# Fitting an antibody to a PWWP domain, swap by swap

A phenylalanine sits on a loop of this target, just past a run of three glycines, offering its ring to an approaching antibody. The target is a PWWP domain-containing protein from Percomorphaceae, and the binder is an antibody Fv. Every structure and binding outcome here comes from prediction, and none from measurement.

Target sequence: LQKSSRMPRKAEDRLKAGDLVFAKMKGFPYWPARVCKSEAGYKKRVPVFFFGTHQIGHLPPRNIVPYTGNKLKYGGGTFFKGFAEGMWEIQNSPGVG

Starting design: VH: QVQLQESGPGLVKPSETLSLTCTVSGFSISFNLLHWVRQAPGKGLEWLGVINYIGKTIYNTPFTSRLTISVDTSKNQFSLKLSSVTAADTAVYYCARLNTLPPPHWGQGTLVTVSS VL: EIVLTQSPDFQSVTPKEKVTITCRASQSVDSYLHWYQQKPDQSPKLLIKHASELASGIPSRFSGSGSGTDFTLTINSLEAEDAATYYCQQDKSSPDTFGQGTKLEIK

Predicted complex (target, then binder):
């Protein structure tokens, strides 16, 4: 059964409510966010709370990466309204909202 | 214990370059937007520009040809150079973090006089 | 560029009176309008953020209202220490801009 020991779909299996992430919507940079609870699971669409703007988005799991380890790559380089505030929230008050 | 502190020469001759450094303590300039604002004596506040920690800038339109803002994350500092100064550039210069979250914090300001 | 126009430019006020200062934006700034107080020889101090949210440590006699293009700062019972110049500031779009200022004096 070596086939089943190599799990596919790792993004969906790794996501849990409350996870801190960077999430990518069309027209925006990767954005600091928190994974919301979902009764339907995370296989097609993942509800996320965007820090800074406090908006909810629904994204495919492939557009979501962990916050830990990605801060330097995605945590700057933009002047989009709300981004700097979102970076502060994910670092200091990740339970907001 | 957040502190932004401007430093540099207080007197600059006309046509020369005004150069200031803002030294930041109590927070990292990484992942923050950092601003320069000035105020001529008896006048209002004038926004000069903003820099992010990777060095991208937006400058106020009248200053685009003369203003350079730069950042040194290893020293937790950012700086301002304004070339070809005239008496109209005499002002108190402030560095600041102007986000509303965390609360904004301004340096104490430094007067730069342009005089021959 | 979004121009902010304050009114009045100057006002001499008796203590305990209510003071109203207006700020008009040349185009909508939604609620990205903030109010600062500046006393002589001091750095500006945030009073009101996002049009109506009182900043930490600011007395409750200060309040703000408005959205879009028309905004008001109110001081309900002026104290002597409120003699200062007041600025509105927008950060909806770059460049950030400030109003021209409103100077309040006592008497």
């Amino acid at each position: 059964l070596q086939k089943s020991s190599r799990m596919p779909r790792k993004a969906e299996d790794r996501l849990k409510a409350g996870d801190l992430v960077f999430a990518k919507m069309k027209g925006f940079p990767y954005w600091p966010a928190r994974v919301c609870k979902s009764e339907a699971g995370y296989k097609k669409r993942v509800p996320v709370f965007f820090f800074g703007t406090h908006q909810i988005g629904h994204l495919p799991p492939r557009n979501i990466v962990p916050y830990t380890g990605n801060k330097l790559k995605y945590g700057g380089g933009t002047f989009f309204k709300g981004f700097a505030e979102g970076m502060w929230e994910i670092q200091n008050s990740p339970g907001v909202g | 214990q957040v502190q932004l502190q401007e430093s540099g020469p207080g007197l600059v001759k006309p046509s020369e370059t005004l150069s200031l450094t803002c030294t930041v303590s109590g927070f990292s300039i990484s992942f923050n937007l950092l601003h320069w604002v000035r105020q001529a004596p008896g006048k209002g506040l004038e926004w000069l520009g903003v820099i992010n920690y990777i060095g991208k800038t937006i400058y106020n339109t009248p200053f685009t040809s003369r203003l350079t803002i730069s950042v040194d994350t290893s020293k937790n500092q950012f700086s301002l150079k304004l070339s070809s100064v005239t008496a109209a550039d005499t002002a108190v210069y402030y560095c600041a973090r102007l986000n509303t979250l965390p609360p904004p914090h301004w340096g104490q300001g430094t007067l730069v006089t342009v005089s021959s | 560029e979004i121009v902010l126009t304050q009114s009045p430019d100057f006002q001499s006020v008796t203590p305990k009176e209510k003071v109203t200062i207006t700020c008009r934006a040349s185009q909508s700034v939604d609620s990205y309008l903030h109010w600062y107080q500046q006393k002589p020889d001091q750095s500006p101090k945030l009073l009101i953020k996002h049009a109506s949210e009182l900043a930490s440590g600011i007395p409750s006699r200060f309040s703000g209202s408005g959205s879009g293009t028309d905004f008001t700062l109110t001081i309900n019972s002026l104290e002597a220490e409120d003699a200062a110049t007041y600025y509105c500031q927008q950060d909806k779009s770059s460049p950030d801009t400030f109003g021209q200022g409103t100077k309040l004096e006592i008497k």

Numbering runs sequentially along each chain, without an antibody scheme. At the start, heavy-chain Leu33, Val50, Asn52, Lys56 and Ile58 surround target Phe79. CDR-H3 rests against the target helix bearing Trp88, while light-chain Tyr32 and Asp91 meet target Lys81. Each candidate is built from, and compared with, the best design so far: the baseline.

## 1. Heavy-chain N99Q

Asn99 in CDR-H3 only grazes target Ala84 and Glu85. With glutamine there, computed binding goes up, and the swap joins the baseline. Gln99 packs against Ala84, probably because an extra methylene gives it the reach to meet the helix.

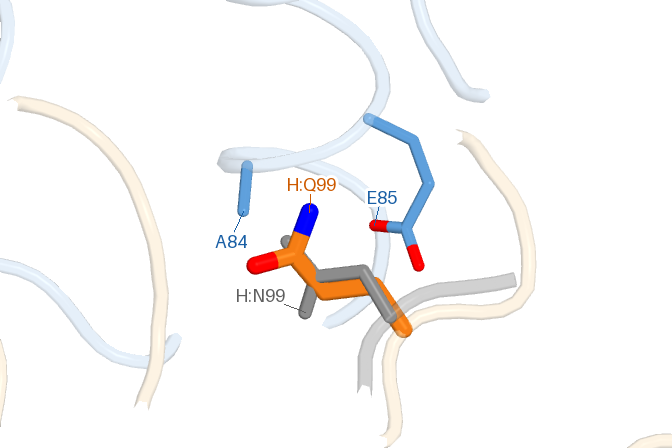
Heavy-chain N99Q beside target Ala84 and Glu85, with the old side chain gray, the new one orange and target residues blue. Only one of the repeated predictions is pictured each time, with dashes for its possible hydrogen bonds; the text follows the consensus of the predictions, so the two can differ.

## 2. Heavy-chain F31E and I54H, light-chain K92Q

Heavy-chain Phe31 in CDR-H1 lies against target Lys71, Gly75 and Met87, and Ile54 in CDR-H2 against target Gly77. Light-chain Lys92 brushes target Lys81. The candidate is a far poorer predicted binder, with no reliable placement on the target. A charge in the ring's largely nonpolar niche may be costly, though any of the swaps could be responsible.

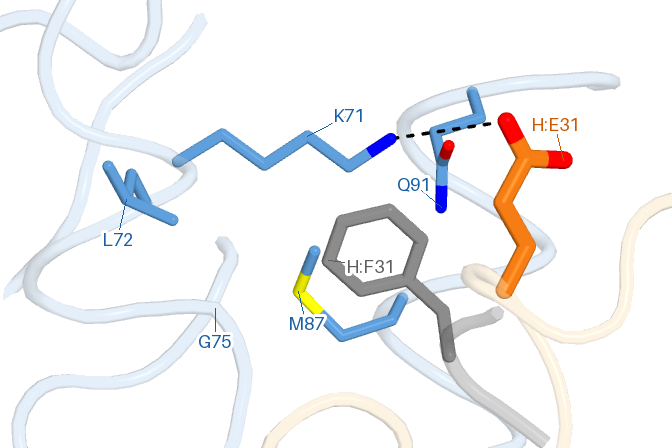
Heavy-chain F31E among target Lys71, Leu72, Gly75 and Met87.

## 3. Heavy-chain T57V and P102D

Thr57 in CDR-H2 skims target Phe79, and Pro102 in CDR-H3 leans on target Trp88. Computed binding goes down sharply, leaving the pose uncertain. Proline rings pack well on aromatic faces, so aspartate is a plausible cause, but its effect cannot be separated from valine's.

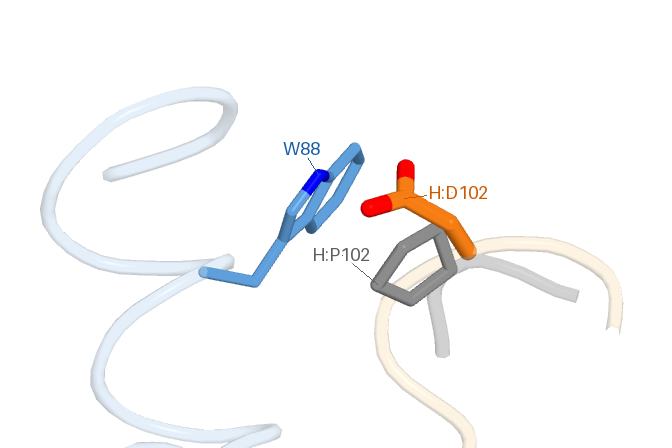
Heavy-chain P102D near target Trp88, overlaid on the baseline pose.

## 4. Heavy-chain Y53S, light-chain E53T

Heavy-chain Tyr53 in CDR-H2 rests on target Gly76, while light-chain Glu53 in CDR-L2 has no consistent target contact. This pair is superior by the score, and both swaps carry forward.

Ser53 hardly reaches Gly76, and Thr53 stays off the interface. Heavy-chain Phe31 gains target Leu72, while heavy-chain Lys56 stops packing against target Gly77. A smaller side chain may let the antibody settle differently against the glycines, although the light-chain loss of charge could also matter.

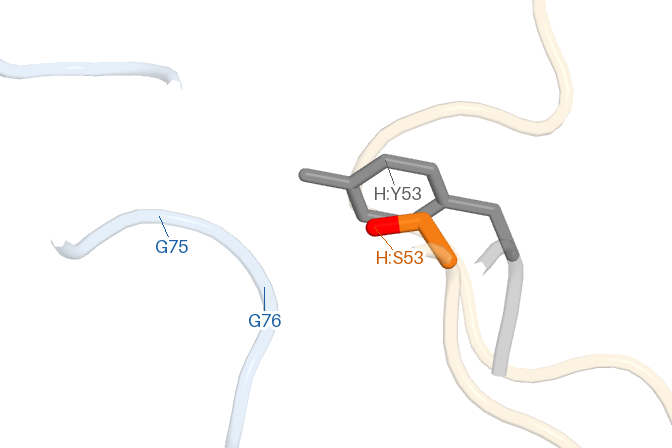
Heavy-chain Y53S beside target Gly75 and Gly76.

## 5. Heavy-chain N52P and P102S

Asn52 in CDR-H2 contacts target Phe79, and Pro102 contacts target Trp88. The candidate is expected to be a much weaker binder, and no convincing complex emerges. Adding proline to one loop and removing it from another may reshape both where they meet aromatic rings.

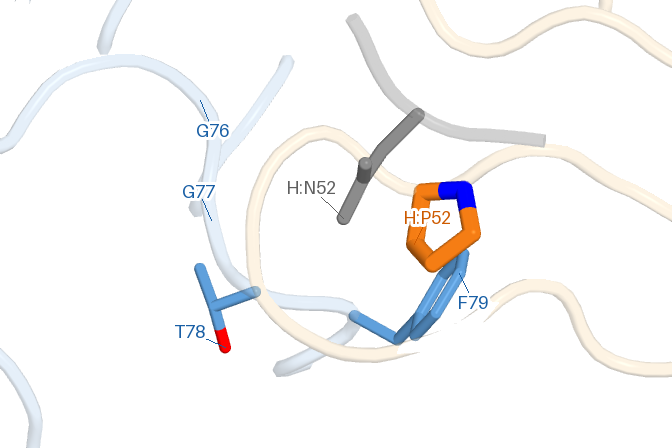
Heavy-chain N52P by target Gly76 through Phe79, overlaid on the baseline pose.

## 6. Heavy-chain I54R

Ile54 sits against target Gly77. Arginine in its place is far inferior by the score. The antibody adopts a different pose, in which Arg54 forms a salt bridge with target Glu85, hydrogen-bonds to the target's Gly52 backbone, and both packs against and hydrogen-bonds to target His54. These attractive contacts apparently cannot repay the loss of the original arrangement.

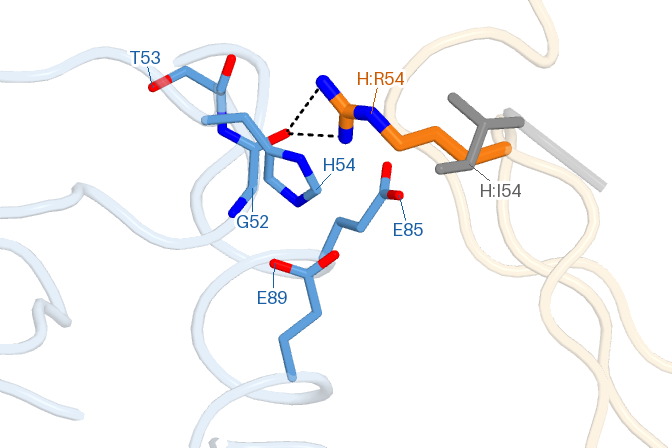
Heavy-chain I54R with target Gly52, His54 and Glu85, the earlier binder overlaid on the new pose.

## 7. Light-chain K92E

Lys92 in CDR-L3 makes only glancing contact with target Lys81. When its charge is reversed, computed binding goes down steeply. Glu92 hardly engages Lys81 despite their opposite charges, and heavy-chain Phe31 loses target Leu72. These small contact changes do not explain so large a drop.

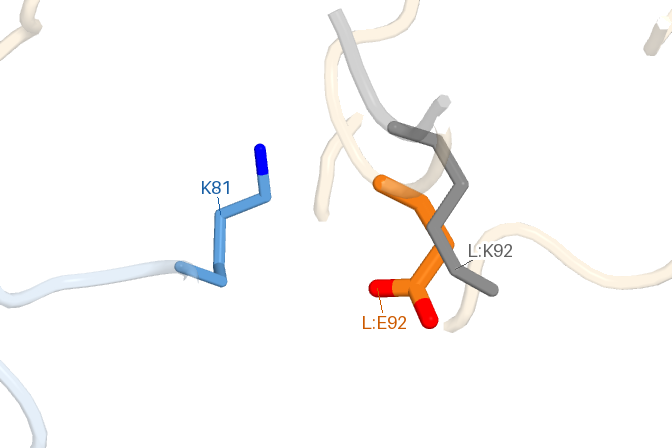
Light-chain K92E near target Lys81.

## 8. Heavy-chain V50M and S53H, light-chain Y32Q

Heavy-chain Val50 meets target Phe79, Ser53 grazes target Gly76, and light-chain Tyr32 in CDR-L1 lies along target Lys81. The result is a much poorer predicted binder. Met50 keeps the Phe79 contact and His53 packs against Gly76, but Gln32 lets go of Lys81. Losing the ring beside that lysine may hurt, as may the added bulk in CDR-H2.

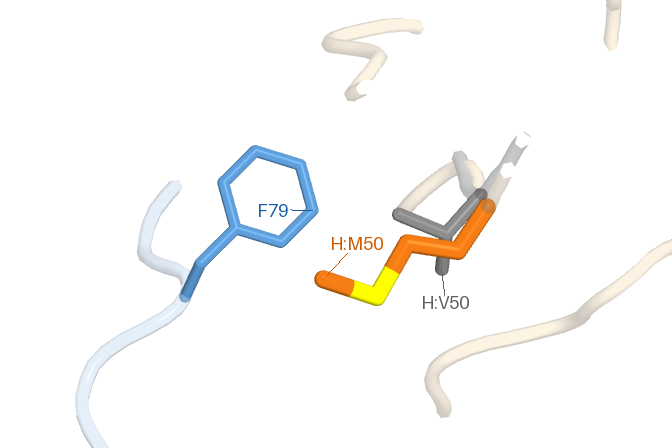
Heavy-chain V50M beside target Phe79.

## 9. Heavy-chain F31H and P102A, light-chain Y32L

Heavy-chain Phe31 nestles among target Lys71, Leu72, Gly75 and Met87. Heavy-chain Pro102 meets target Trp88, and light-chain Tyr32 meets target Lys81. By the score the candidate is far inferior, and its pose is unresolved. Changing rings in separate parts of the interface probably erodes packing, with no single swap identifiable as the cause.

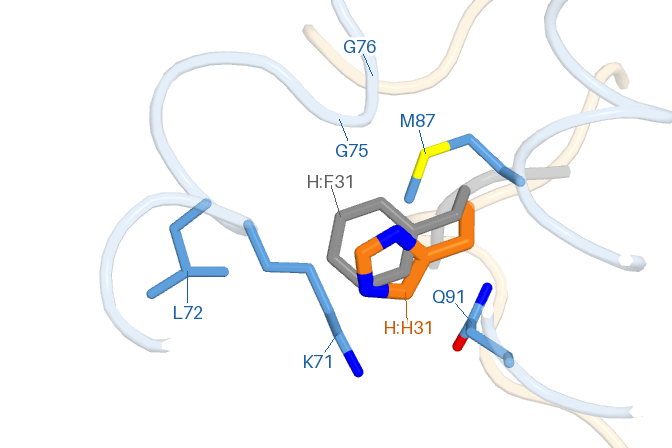
Heavy-chain F31H among target Lys71, Leu72 and Met87, overlaid on the baseline pose.

## 10. Heavy-chain V50S, T57Y and Q99V

Val50 presses on target Phe79, Thr57 just reaches it, and Gln99 contacts target Ala84. Computed binding goes far down, with no dependable pose to inspect. Serine offers less nonpolar surface, tyrosine needs more room and valine lacks glutamine's reach, so each could contribute.

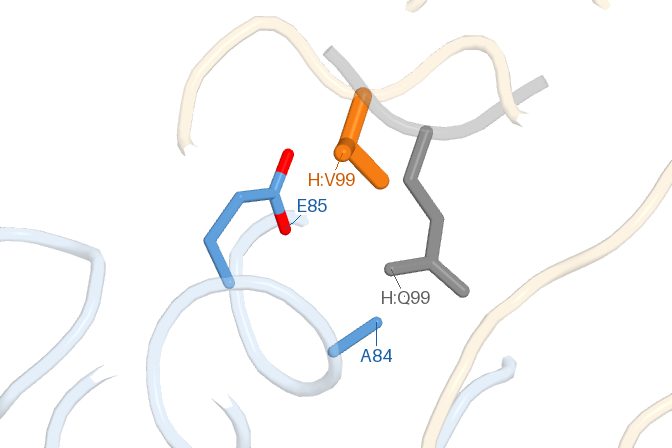
Heavy-chain Q99V beside target Ala84 and Glu85.

## 11. Heavy-chain I51L and S53I

In CDR-H2, Ile51 lightly touches target Phe79, as Ser53 does target Gly76. This candidate is expected to be a far weaker binder and cannot be placed with confidence. Crowding at position 53 would fit the tyrosine and histidine results, but none of these comparisons changes that position alone.

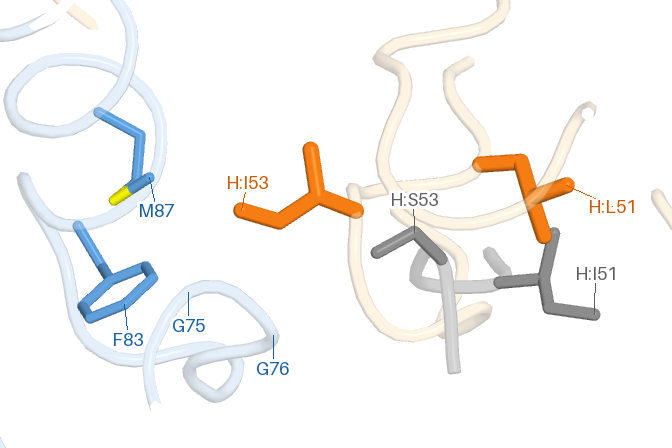
Heavy-chain S53I and I51L with target Gly75, Gly76, Phe83 and Met87.

## 12. Heavy-chain F31V

Phe31 spans target Lys71, Leu72, Gly75 and Met87. Valine alone makes a much poorer predicted binder. Val31 merely brushes target Lys71, Ala84 and Gln91. Being hydrophobic seems insufficient: this niche appears to need a large nonpolar surface, which glutamate and histidine also lack.

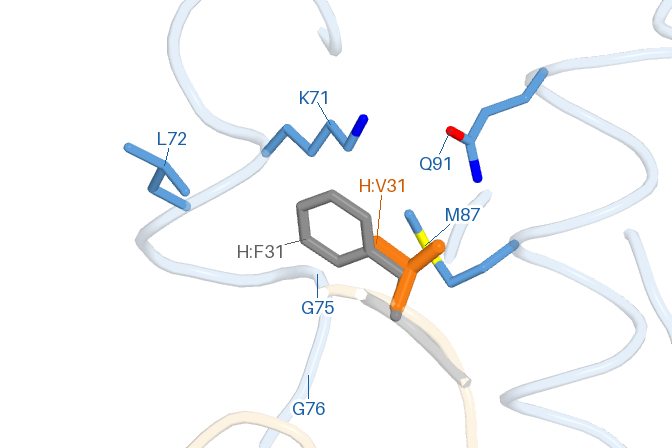
Heavy-chain F31V among target Lys71, Leu72, Gly75 and Met87.

## 13. Heavy-chain N52T

Asn52 borders target Phe79. With threonine, computed binding goes down substantially. Yet Thr52 keeps that contact and hydrogen-bonds to the target's Gly76 backbone, while heavy-chain Lys56 regains its packing against target Gly77. The contacts leave this result unexplained.

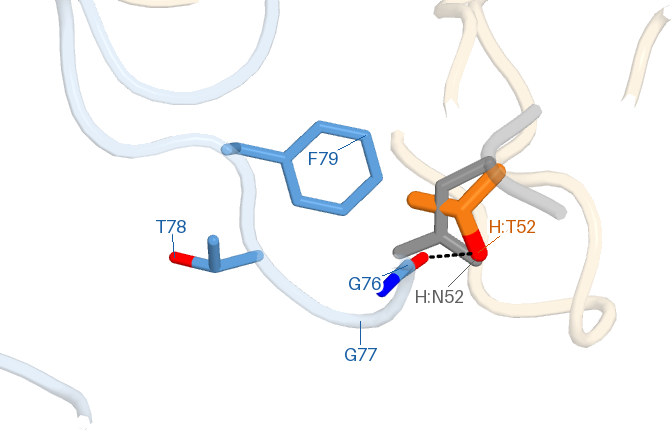
Heavy-chain N52T beside target Gly76 through Phe79.

## 14. Heavy-chain N52S and P102S

Serines replace Asn52, next to target Phe79, and Pro102, next to target Trp88. The pair is greatly inferior by the score and yields no trustworthy pose. Small polar side chains may cover the target's aromatic rings too sparsely.

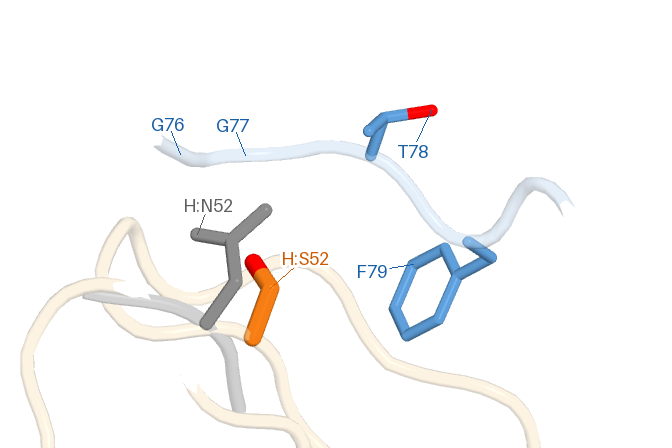
Heavy-chain N52S beside target Gly76 through Phe79.

## 15. Heavy-chain L101K and P102Q

In CDR-H3, Leu101 lies across target Glu85, Trp88 and Glu89, with Pro102 also on Trp88. A much weaker binder is expected, and its position on the target is unclear. Although lysine could pair with the glutamates, this stretch of helix may depend more on nonpolar packing around the tryptophan.

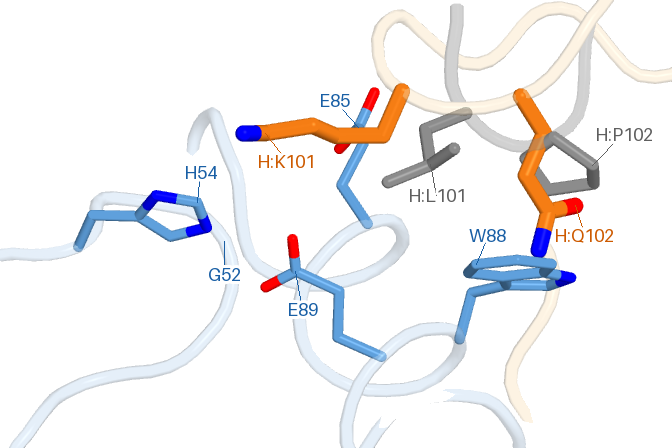
Heavy-chain L101K and P102Q near target Glu85, Trp88 and Glu89, overlaid on the baseline pose.

## 16. Heavy-chain I54Y

Tyrosine replaces Ile54, which rests on target Gly77. Computed binding goes down by a wide margin. Tyr54 packs against target Gly76 and Gly77 and hydrogen-bonds to the target backbone at Leu72, Lys73 and Gly76, but heavy-chain Leu33 loses target Ala84. As with arginine, a larger residue may win local contacts at the expense of the overall fit.

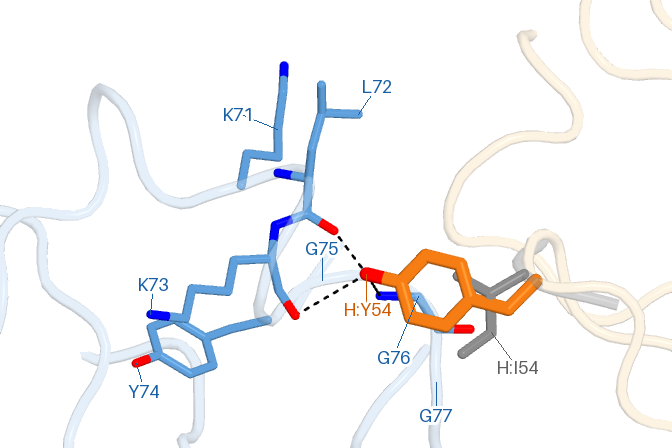
Heavy-chain I54Y alongside target Lys71 through Gly77.

## 17. Heavy-chain K56N, T57V and P102F

Lys56 hydrogen-bonds to the target's Gly77 backbone and flanks target Phe79, which Thr57 skims. Pro102 sits on target Trp88. Together the swaps give a far poorer predicted binder without a credible pose. Asparagine may be too short to stand in for lysine, and phenylalanine lacks proline's backbone constraint, but neither effect is isolated.

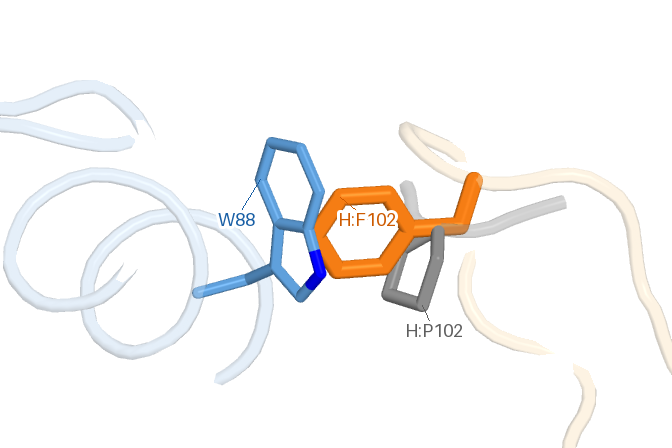
Heavy-chain P102F near target Trp88, overlaid on the baseline pose.

## 18. Heavy-chain N32Q, L34W and L101I

Asn32 and Leu34 in CDR-H1 have no lasting target contact, while Leu101 covers target Glu85, Trp88 and Glu89. The candidate is a better predicted binder and becomes the baseline.

Gln32 hydrogen-bonds to the target's Ala84 backbone and packs against Trp88. Ile101 keeps leucine's partners, and Trp34 remains off the interface. Heavy-chain Phe27 now reaches Trp88 too, and heavy-chain Gln99 adds Glu85. Fuller coverage of the target helix is a likely reason for the gain, though the credit belongs to the swaps as a group.

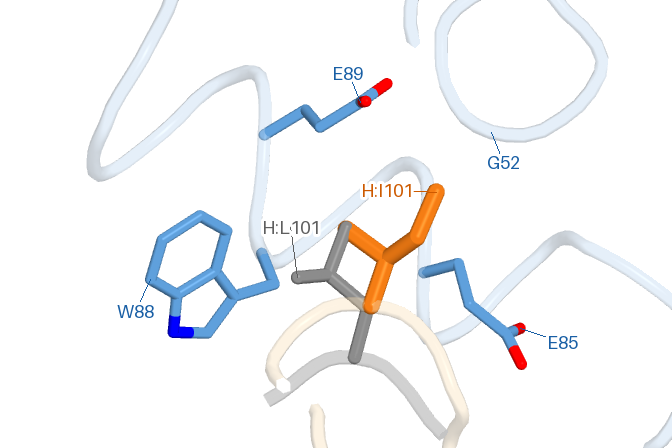
Heavy-chain L101I beside target Glu85, Trp88 and Glu89.

## What this target wants

The best design overall carries heavy-chain N32Q, L34W, Y53S, N99Q and L101I, plus light-chain E53T. It is expected to be a much stronger binder than the starting antibody, and its interface is predicted with confidence.

Final design: VH: QVQLQESGPGLVKPSETLSLTCTVSGFSISFQLWHWVRQAPGKGLEWLGVINSIGKTIYNTPFTSRLTISVDTSKNQFSLKLSSVTAADTAVYYCARLQTIPPPHWGQGTLVTVSS VL: EIVLTQSPDFQSVTPKEKVTITCRASQSVDSYLHWYQQKPDQSPKLLIKHASTLASGIPSRFSGSGSGTDFTLTINSLEAEDAATYYCQQDKSSPDTFGQGTKLEIK

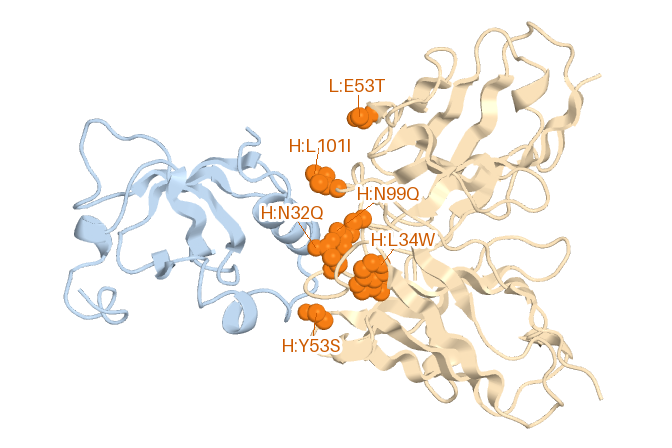
The final complex, with the target pale blue, the binder pale orange and side chains that differ from the start as orange spheres.

Around target Phe79, the predictions favor a mostly nonpolar cradle of heavy-chain Leu33, Val50 and Ile58, completed by Asn52 and Lys56, which also hydrogen-bond to the backbone of the target's glycine run. Beside it, they favor a large aromatic ring at heavy-chain 31, a compact hydrophobic isoleucine at 54 and, less certainly, a small residue at 53.

Along the target helix, they favor surrounding Trp88 with heavy-chain Phe27, Gln32, Ile101 and Pro102, with the glutamines at 32 and 99 long enough to reach target Ala84. Every candidate that replaces Pro102 is far inferior by the score, though each also carries other swaps. Target Lys81 is held by the ring of light-chain Tyr32 and the backbone of light-chain Asp91.

The clearest things to avoid, because each lowers computed binding on its own, are heavy-chain F31V, N52T, I54R and I54Y, and light-chain K92E. Several of these add hydrogen bonds or an apparently complementary charge. The predictions instead favor keeping the existing packing and extending it modestly toward the helix.